Substitutions in a nanobody against the exodeoxyribonuclease 7 small subunit

A lysine on a helix of the target, the exodeoxyribonuclease 7 small subunit, offered its positive charge to aspartates from separate loops of the starting nanobody. The structures and outcomes described here were all computed, and none was measured.

Target sequence: MAKTFEEMMQQLESIVKALDDEQVSLEKSIELYEQGVKLSQACQVKLTEAEEKITKLNSTEETTNE

Starting nanobody: QVQLVEYGGGSVQAGGYLRLSCVASGSTSSIDDMGWYRQAPGKERELVASILSLGVTNYADSVKGRFTISRDNAKNTVYLQMNSLKPEDTAVYYCAAELDLLLNEFYWGQGTQVTVSS

This is the structural model for those sequences.
């Protein structure tokens, strides 16, 4: 079972909040940013997969919305 | 390959506490994300808490203020301190680990039962 898009978004929000903390060091901020980039790239993969599925549905059979 | 083993499940009365732990073993020394999921009968598995290797935590709204997740990166171990337990916390609790956030591939433990009696 893989992490859902919603869980990834929640983790991204938590990273952004951690980056916004005035107590965070420069070194920690760089490390947090790097984790955020990984997670953002994983989110992009999920979005691309969803777009491909929608494109296939539209090209092979009509959906209820046209 | 990574194996996860959960410890600390059991039965307690409402208002009680339990501490879960999960040890990861295998071929890697770093794990980007560790966490706990739970599944009650007839419900979908849901996130309880997660903690990134840098210490960033995320909690389900239903457990905020009652549960605390922590991890020991040197031991590849994640802990869940569960306080003020309620009957609705009754579920099988699963440890999960993701080695690299980019790959979105999870390893799962077999689960440990937590039962909270009123």
């Amino acid at each position: 079972m893989a992490k859902t898009f919603e869980e990834m978004m929640q983790q991204l929000e938590s990273i952004v909040k951690a980056l916004d903390d005035e107590q965070v060091s420069l070194e920690k901020s760089i490390e947090l940013y790097e984790q955020g980039v990984k997670l953002s790239q994983a989110c992009q993969v999920k979005l691309t997969e969803a777009e491909e599925k929608i494109t296939k549905l539209n090209s092979t059979e009509e959906t209820t919305n046209e | 390959q990574v194996q996860l083993v959960e410890y600390g499940g059991g039965s307690v009365q409402a208002g009680g506490y339990l501490r879960l732990s999960c040890v990861a073993s295998g071929s890697t020394s770093s794990i980007d994300d560790m966490g706990w999921y739970r599944q009650a009968p007839g419900k979908e598995r849901e996130l309880v808490a997660s903690i990134l290797s840098l210490g960033v935590t995320n909690y389900a709204d239903s457990v905020k203020g009652r549960f605390t997740i922590s991890r020991d990166n040197a031991k590849n171990t994640v802990y869940l301190q569960m306080n003020s337990l309620k009957p609705e916390d009754t579920a099988v609790y699963y440890c999960a680990a993701e080695l690299d956030l980019l790959l979105n591939e999870f390893y799962w433990g077999q689960g440990t039962q937590v039962t909270v009696s009123s």

Numbering runs sequentially along each chain, without an antibody numbering scheme. That lysine was the target's K38, on a helical face shared with E31, L32, Q35, L39 and Q41. Another helical stretch supplied E7, M8, Q10, Q11, S14 and I15, and the N-terminal loop supplied M1, A2 and K3. Every substitution was made in the nanobody, and each candidate was compared with the working design, the best one up to that point.

The first candidate was L54->R in CDR2. The leucine had rested against the target's E31, L32 and Q35, with a backbone hydrogen bond to K28. There was reason to expect that the substitution made binding neither stronger nor weaker, and it was not kept. Arginine preserved the backbone bond and formed a salt bridge with E31, but no longer packed on L32. The new charge pair may simply have offset the lost hydrophobic contact.

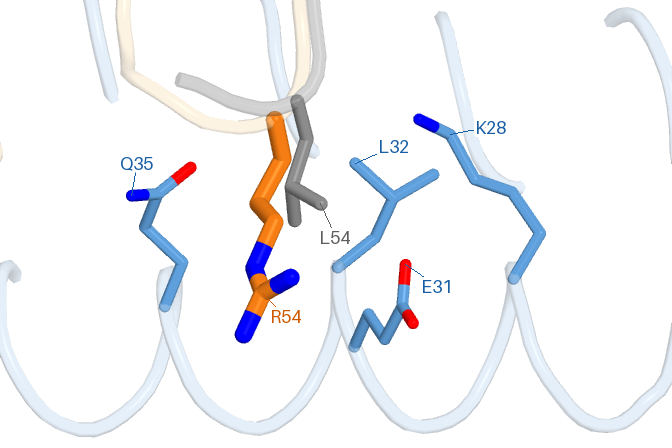
L54->R beside target residues K28, E31, L32 and Q35, with the old side chain gray, the new one orange and the target's residues blue. Here and below, any dashes link polar atoms that lie close in one sampled model; the text goes by what most predictions agree on, which may be fewer bonds.

N104->D altered a CDR3 asparagine that had hydrogen-bonded to the backbone of the target's K3 and touched M8. Here the predicted binding held steady, and the working design stayed the same. Aspartate only grazed A2, while nanobody residues L52, L101 and L102 picked up packing elsewhere. Either the asparagine's contacts mattered little or these additions compensated.

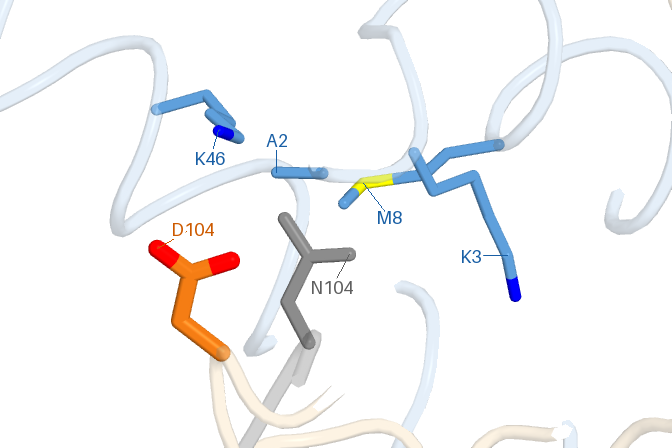
N104->D with target residues A2, K3, M8 and K46.

L52->A + F106->Y changed a CDR2 leucine lying on the target's I15 and a CDR3 phenylalanine lying on K3. The prediction was that the pair strongly disfavored complex formation. No reliable arrangement of the two proteins emerged. Shortening leucine to alanine could have left a gap over I15, though this candidate alone could not separate the two substitutions.

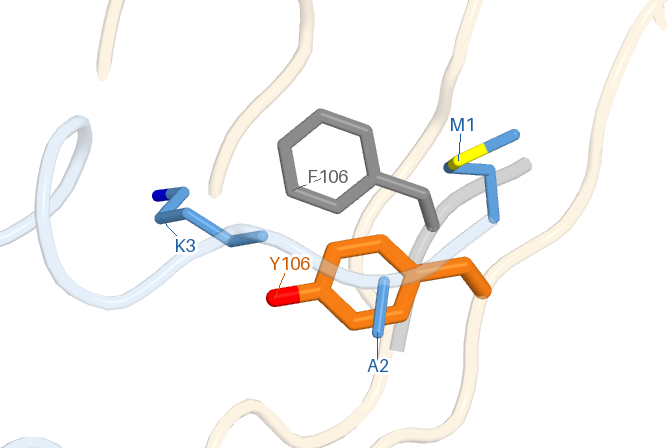
F106->Y near target residues M1, A2 and K3.

In D32->Y + L54->N, the CDR1 aspartate had formed a salt bridge with the target's K38, and the leucine had covered E31, L32 and Q35. Set against the working design, this variant was a far weaker predicted binder. The model could not place it with confidence. Tyrosine removed a negative charge and asparagine removed nonpolar surface, and either might have been responsible.

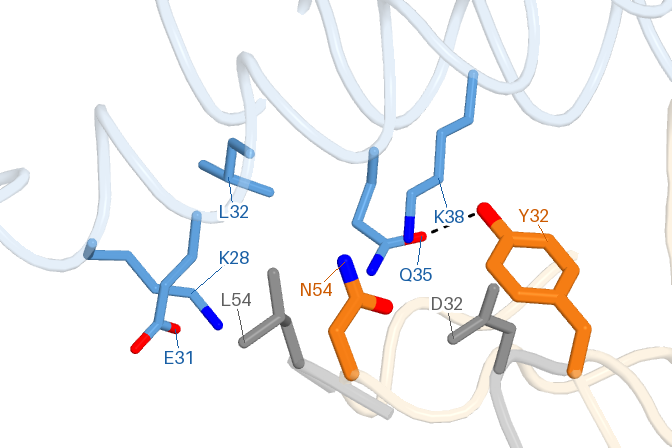
D32->Y + L54->N with target residues K28, E31, L32, Q35 and K38.

V56->G + D100->T replaced a CDR2 valine touching the target's S14 and I15 and a CDR3 aspartate paired with K38. There was reason to expect much weaker binding, and the position of the nanobody became uncertain. Glycine has no side chain to pack and makes a loop more flexible, while threonine cannot form a salt bridge. Their separate costs remained unknown.

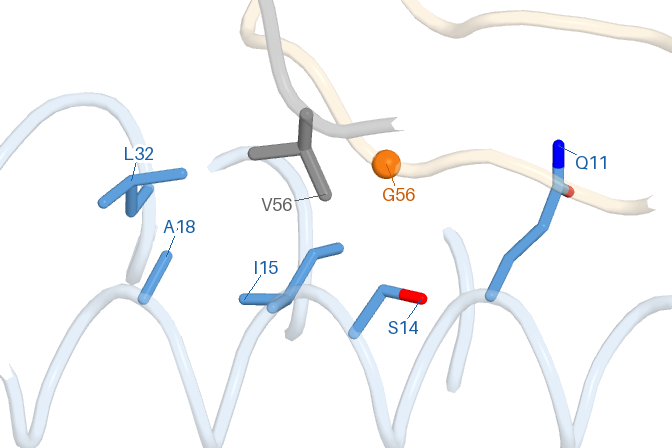
V56->G among target residues Q11, S14, I15, A18 and L32.

D32->L + L52->F took the aspartate that paired with the target's K38 and the leucine that contacted I15. Here the computed binding fell sharply, with no trustworthy complex to inspect. Leucine is close to aspartate in shape but cannot balance a lysine's charge, and phenylalanine may have been too bulky for its place. Both could have contributed.

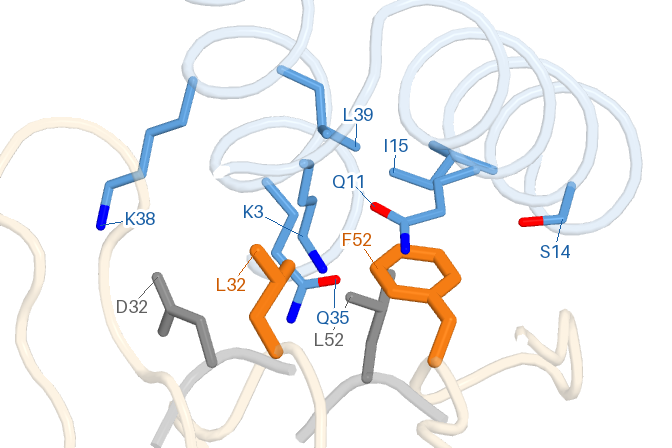
D32->L + L52->F with target residues including I15, Q35 and K38.

N58->H changed a CDR2 asparagine that was hydrogen-bonded to the target's Q10. In the model, this likely disfavored complex formation, and it was dropped. Histidine kept a hydrogen bond to Q10 and also packed against it, so the contacts did not explain the decline. An added contact was no guarantee of a better design.

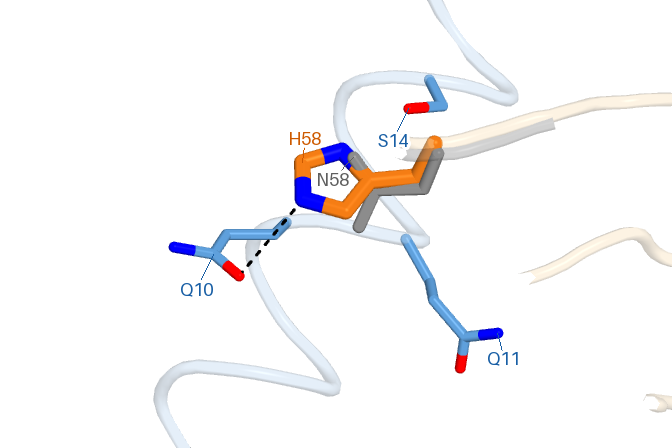
N58->H beside target residues Q10, Q11 and S14.

F106->Y was then tested alone, at the ring that lay against the target's K3. Compared with the working design, the variant was predicted to be an equivalent binder and was not adopted. Tyrosine packed on K3 as phenylalanine had, so the extra hydroxyl seemed harmless. This pointed to L52->A as the likelier cause of the earlier pair's large loss.

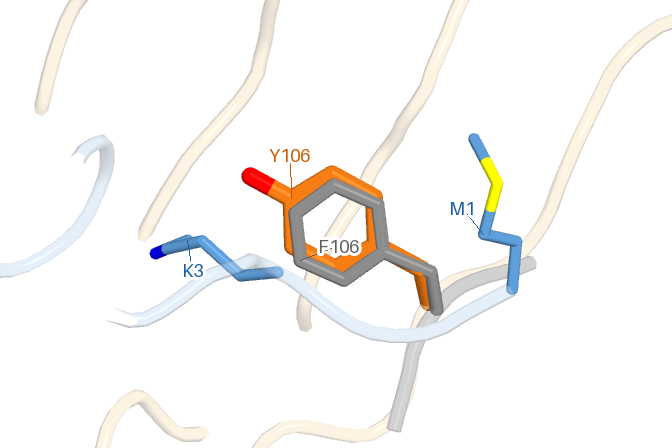
F106->Y beside target residues M1 and K3.

L102->R replaced a CDR3 leucine that had leaned on the target's Q41. There was reason to expect stronger binding, and this candidate became the working design. Arginine packed against both Q41 and K38, although it brought a positive charge near K38 and the nanobody's D100 lost its salt bridge to that lysine. Electrostatics did not readily explain the gain. The long side chain may have covered the helix well enough to outweigh those costs.

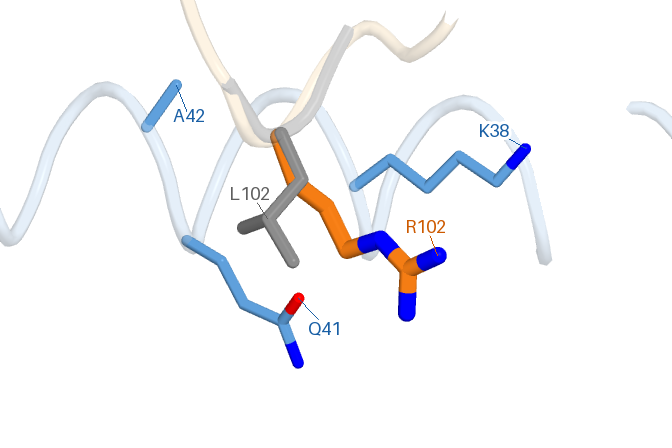
L102->R with target residues K38, Q41 and A42.

On the design carrying R102, D32->G + T57->A changed the aspartate paired with the target's K38 and a CDR2 threonine whose backbone hydrogen-bonded to S14. Here the predicted binding dropped steeply, and no dependable structure of the complex resulted. Alanine can still make backbone bonds, which made the lost charge at position 32 the more obvious suspect, though an effect on CDR2's shape could not be excluded.

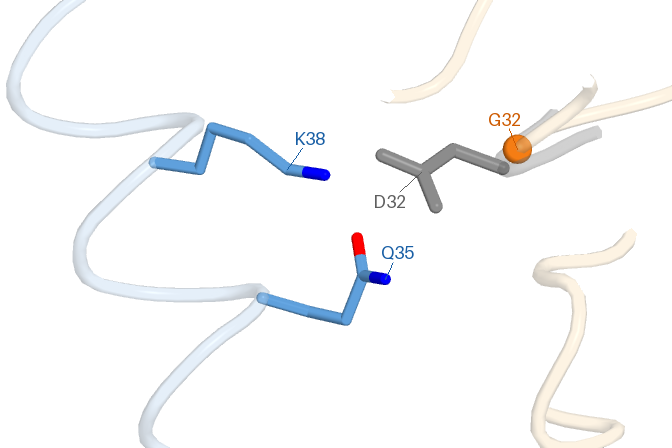
D32->G near target residues Q35 and K38.

L101->I + R102->G altered neighbors in CDR3. The leucine had contacted the target's Q35, K38 and L39, and the arginine had contacted K38 and Q41. The computed result suggested that the pair disfavored complex formation. Isoleucine kept the leucine's partners, but glycine made only glancing contact with K38 and A42. The nanobody's D100 regained its salt bridge to K38, while D32 lost its own and N58 lost its bond to Q10. Reduced packing at position 102 was a plausible cause, though it was not isolated.

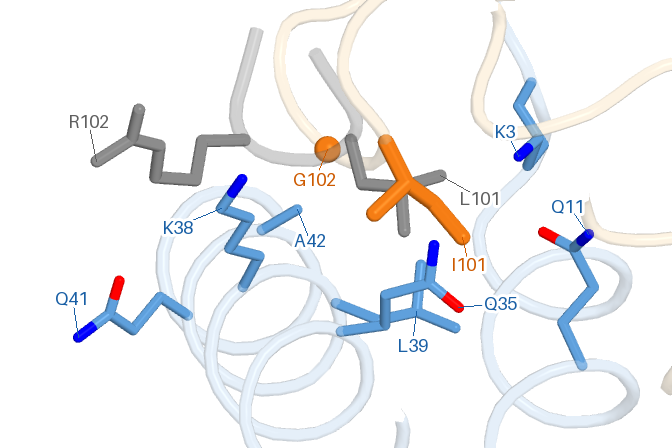
L101->I + R102->G with target residues including Q35, K38, L39, Q41 and A42.

L52->Q + N58->H involved the leucine now touching the target's I15 and Q35 and the asparagine bonded to Q10. Relative to the working design, this variant was modelled as a much weaker binder. Glutamine retained only I15, histidine again bonded to Q10, and the nanobody's Y37 and S53 lost their hydrogen bonds to E7 and Q35. N58->H had already been unfavorable alone, and a polar amide against hydrophobic I15 probably added to the cost.

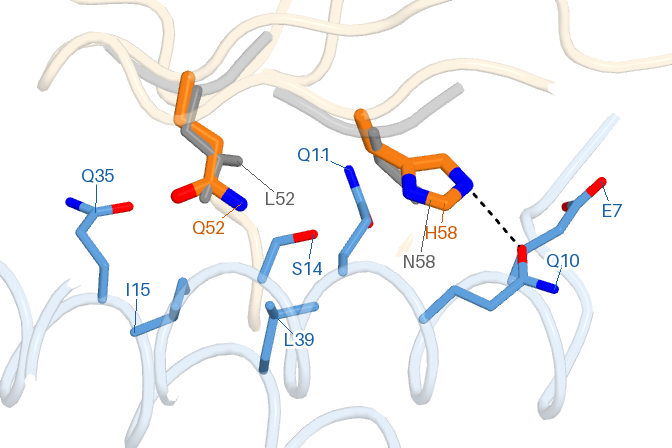
L52->Q + N58->H with target residues including Q10, I15 and Q35.

In D33->L + L103->R, the CDR1 aspartate had made a salt bridge with the target's K3 and a hydrogen bond with Q11, while the CDR3 leucine had no lasting target contact. There was reason to expect binding to be about unchanged, and neither substitution was kept. L33 only brushed K3 and Q11, and R103 found no steady partner. The nanobody's N104 gained a hydrogen bond to K3, and E98 still paired with it, which may have made D33 dispensable.

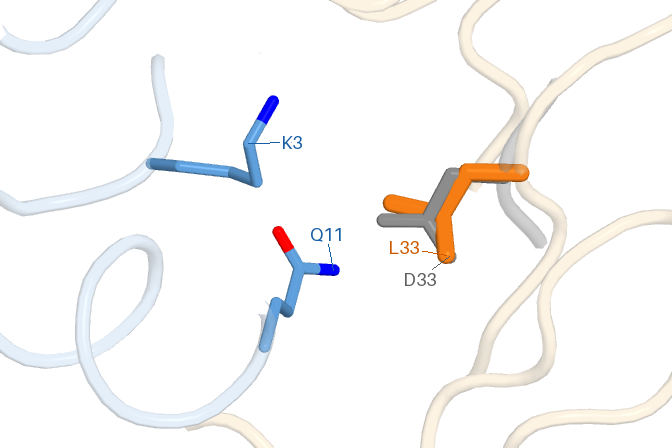
D33->L beside target residues K3 and Q11.

D32->Y + L52->H returned to the aspartate facing the target's K38 and the leucine on I15 and Q35. Here the modelled binding was greatly lowered, and the nanobody had no well-defined placement. One ring displaced a charge and the other put polar atoms where an aliphatic side chain had been. Either mismatch could have disturbed the interface.

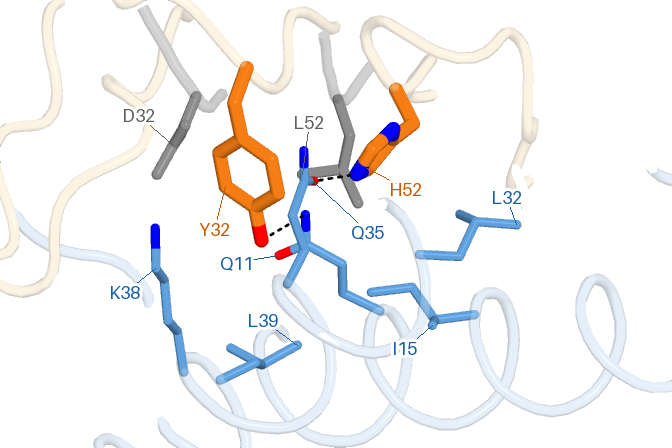
D32->Y + L52->H with target residues including I15, Q35 and K38.

D32->V + R102->E changed residues that both met the target's K38, the aspartate through a salt bridge and the arginine through packing that extended to Q41. By prediction, the pair likely disfavored complex formation. Valine packed on Q35, glutamate packed on K38 and Q41 without forming a salt bridge, and the nanobody's D100 paired with K38 again. Its Y37 and S53 lost hydrogen bonds. Negative charge in CDR3 apparently did not make up for what the pair removed.

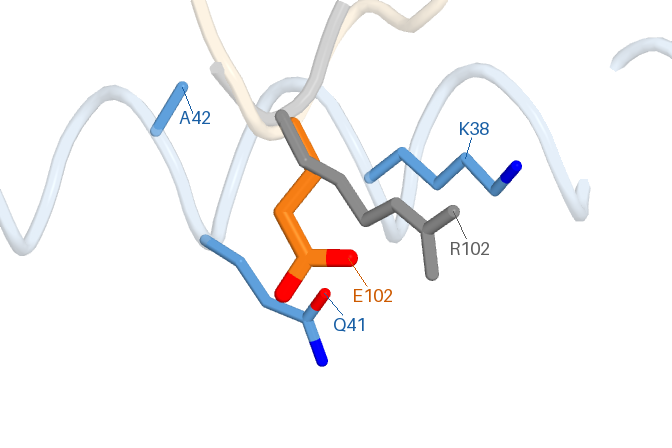
R102->E with target residues K38, Q41 and A42.

E98->K + D100->Y replaced a CDR3 glutamate paired with the target's K3 and an aspartate that by now scarcely reached K38. Against the working design, the variant was expected to bind far more weakly, and it yielded no credible complex. Lysine at position 98 would have faced a like charge on K3, a plausible source of repulsion, but the bulky tyrosine could also have contributed.

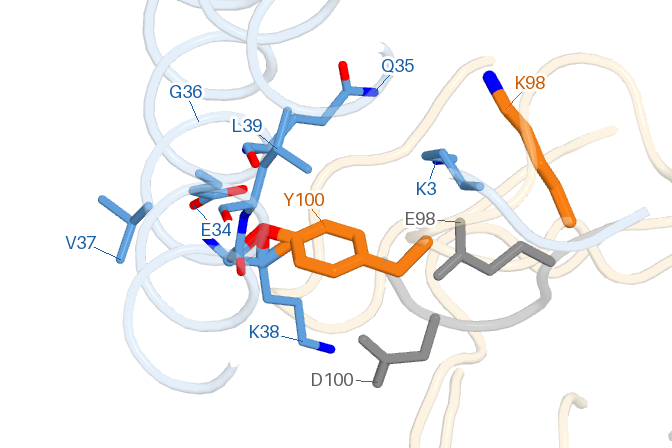
E98->K + D100->Y with target residues including K3, Q35 and K38.

L52->F was tested alone, at the leucine touching the target's I15 and Q35. There was reason to expect weaker binding. Phenylalanine kept both partners and reached Q11, but the nanobody's Y37 lost its hydrogen bond to E7 and N104 lost contact with M8. The larger ring may have nudged the proteins out of register. Together with the other variants here, this suggested that size mattered as well as hydrophobicity.

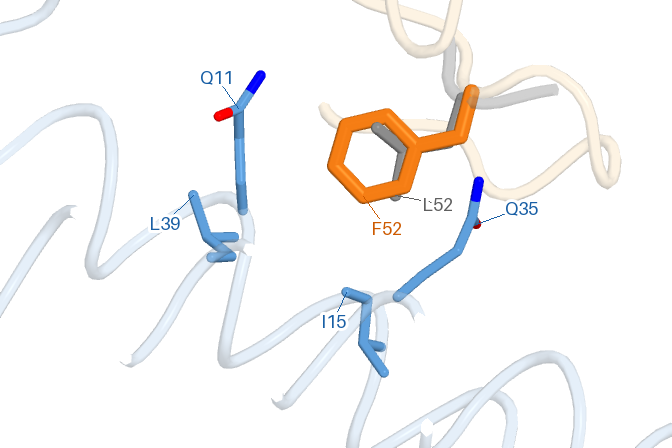
L52->F among target residues Q11, I15, Q35 and L39.

L54->F + L101->Y exchanged leucines that had lain along one target helix, the first on E31, L32 and Q35 and the second on Q35, K38 and L39. Here the predicted binding fell heavily, and the model settled on no convincing complex. Rigid aromatic rings may have crowded the helix, though neither was tested separately.

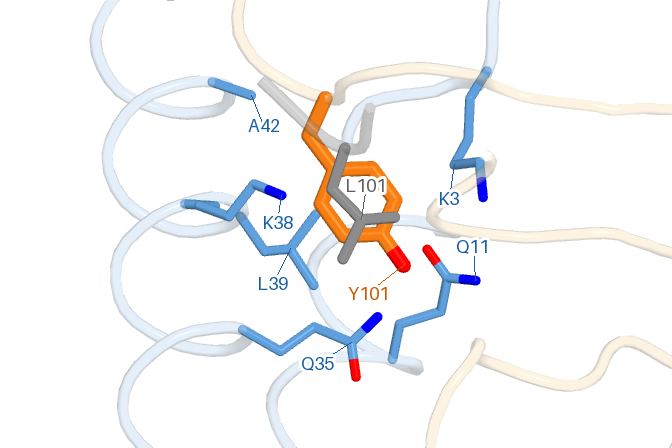
L101->Y with target residues including Q35, K38 and L39.

D32->E + L54->T changed the aspartate paired with the target's K38 and the leucine over E31, L32 and Q35. In the model, the pair likely favored complex formation, and it became the working design. Glutamate kept the salt bridge and also packed against K38. Threonine retained the leucine's packing partners, hydrogen-bonded to Q35 and made a backbone bond to K28. The nanobody's N58 shifted its hydrogen bond from Q10 to S14. Both substitutions plausibly added a contact while preserving the old role, so neither could take sole credit.

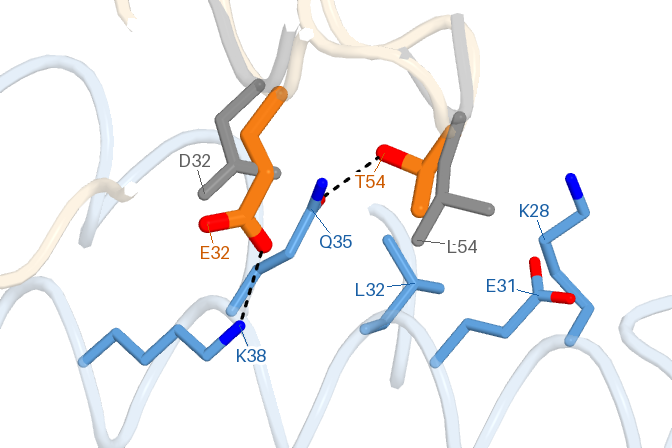
D32->E + L54->T with target residues K28, E31, L32, Q35 and K38.

The best design overall carried D32->E + L54->T + L102->R. It was predicted to bind far better than the starting nanobody, with a confidently modelled interface.

Final nanobody: QVQLVEYGGGSVQAGGYLRLSCVASGSTSSIEDMGWYRQAPGKERELVASILSTGVTNYADSVKGRFTISRDNAKNTVYLQMNSLKPEDTAVYYCAAELDLRLNEFYWGQGTQVTVSS

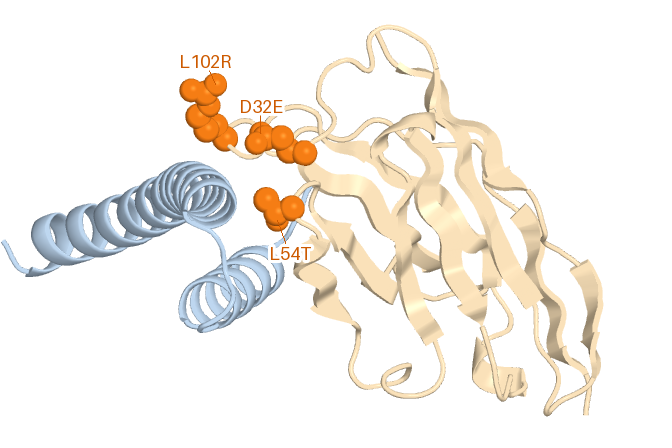
The final complex, with the target pale blue, the nanobody pale orange and the side chains that differ from the start as orange spheres.

The predictions favored an acidic side chain at nanobody position 32, facing the target's K38. Every candidate that removed this charge fared worse, although each carried a second substitution. They also favored a long side chain at 102, with arginine lying across K38 and Q41. Near the target's K3, they supported keeping E98 acidic and accepted either phenylalanine or tyrosine at 106, while the contacts of D33, D100 and N104 looked more negotiable.

On the helices, the predictions favored leucine at 52 against the target's I15, an aliphatic residue at 101 against L39, and asparagine over histidine at 58. Position 54 tolerated arginine, and the best design had a compact threonine there that both packed and hydrogen-bonded to Q35. V56 on the target's S14 and the framework contacts with M1 and E7 completed the interface. The changes to avoid were smaller, polar or aromatic replacements at 52 and, on the evidence of paired substitutions only, glycine at 56 or 102, aromatic rings at 54 and 101, and a positive charge at 98.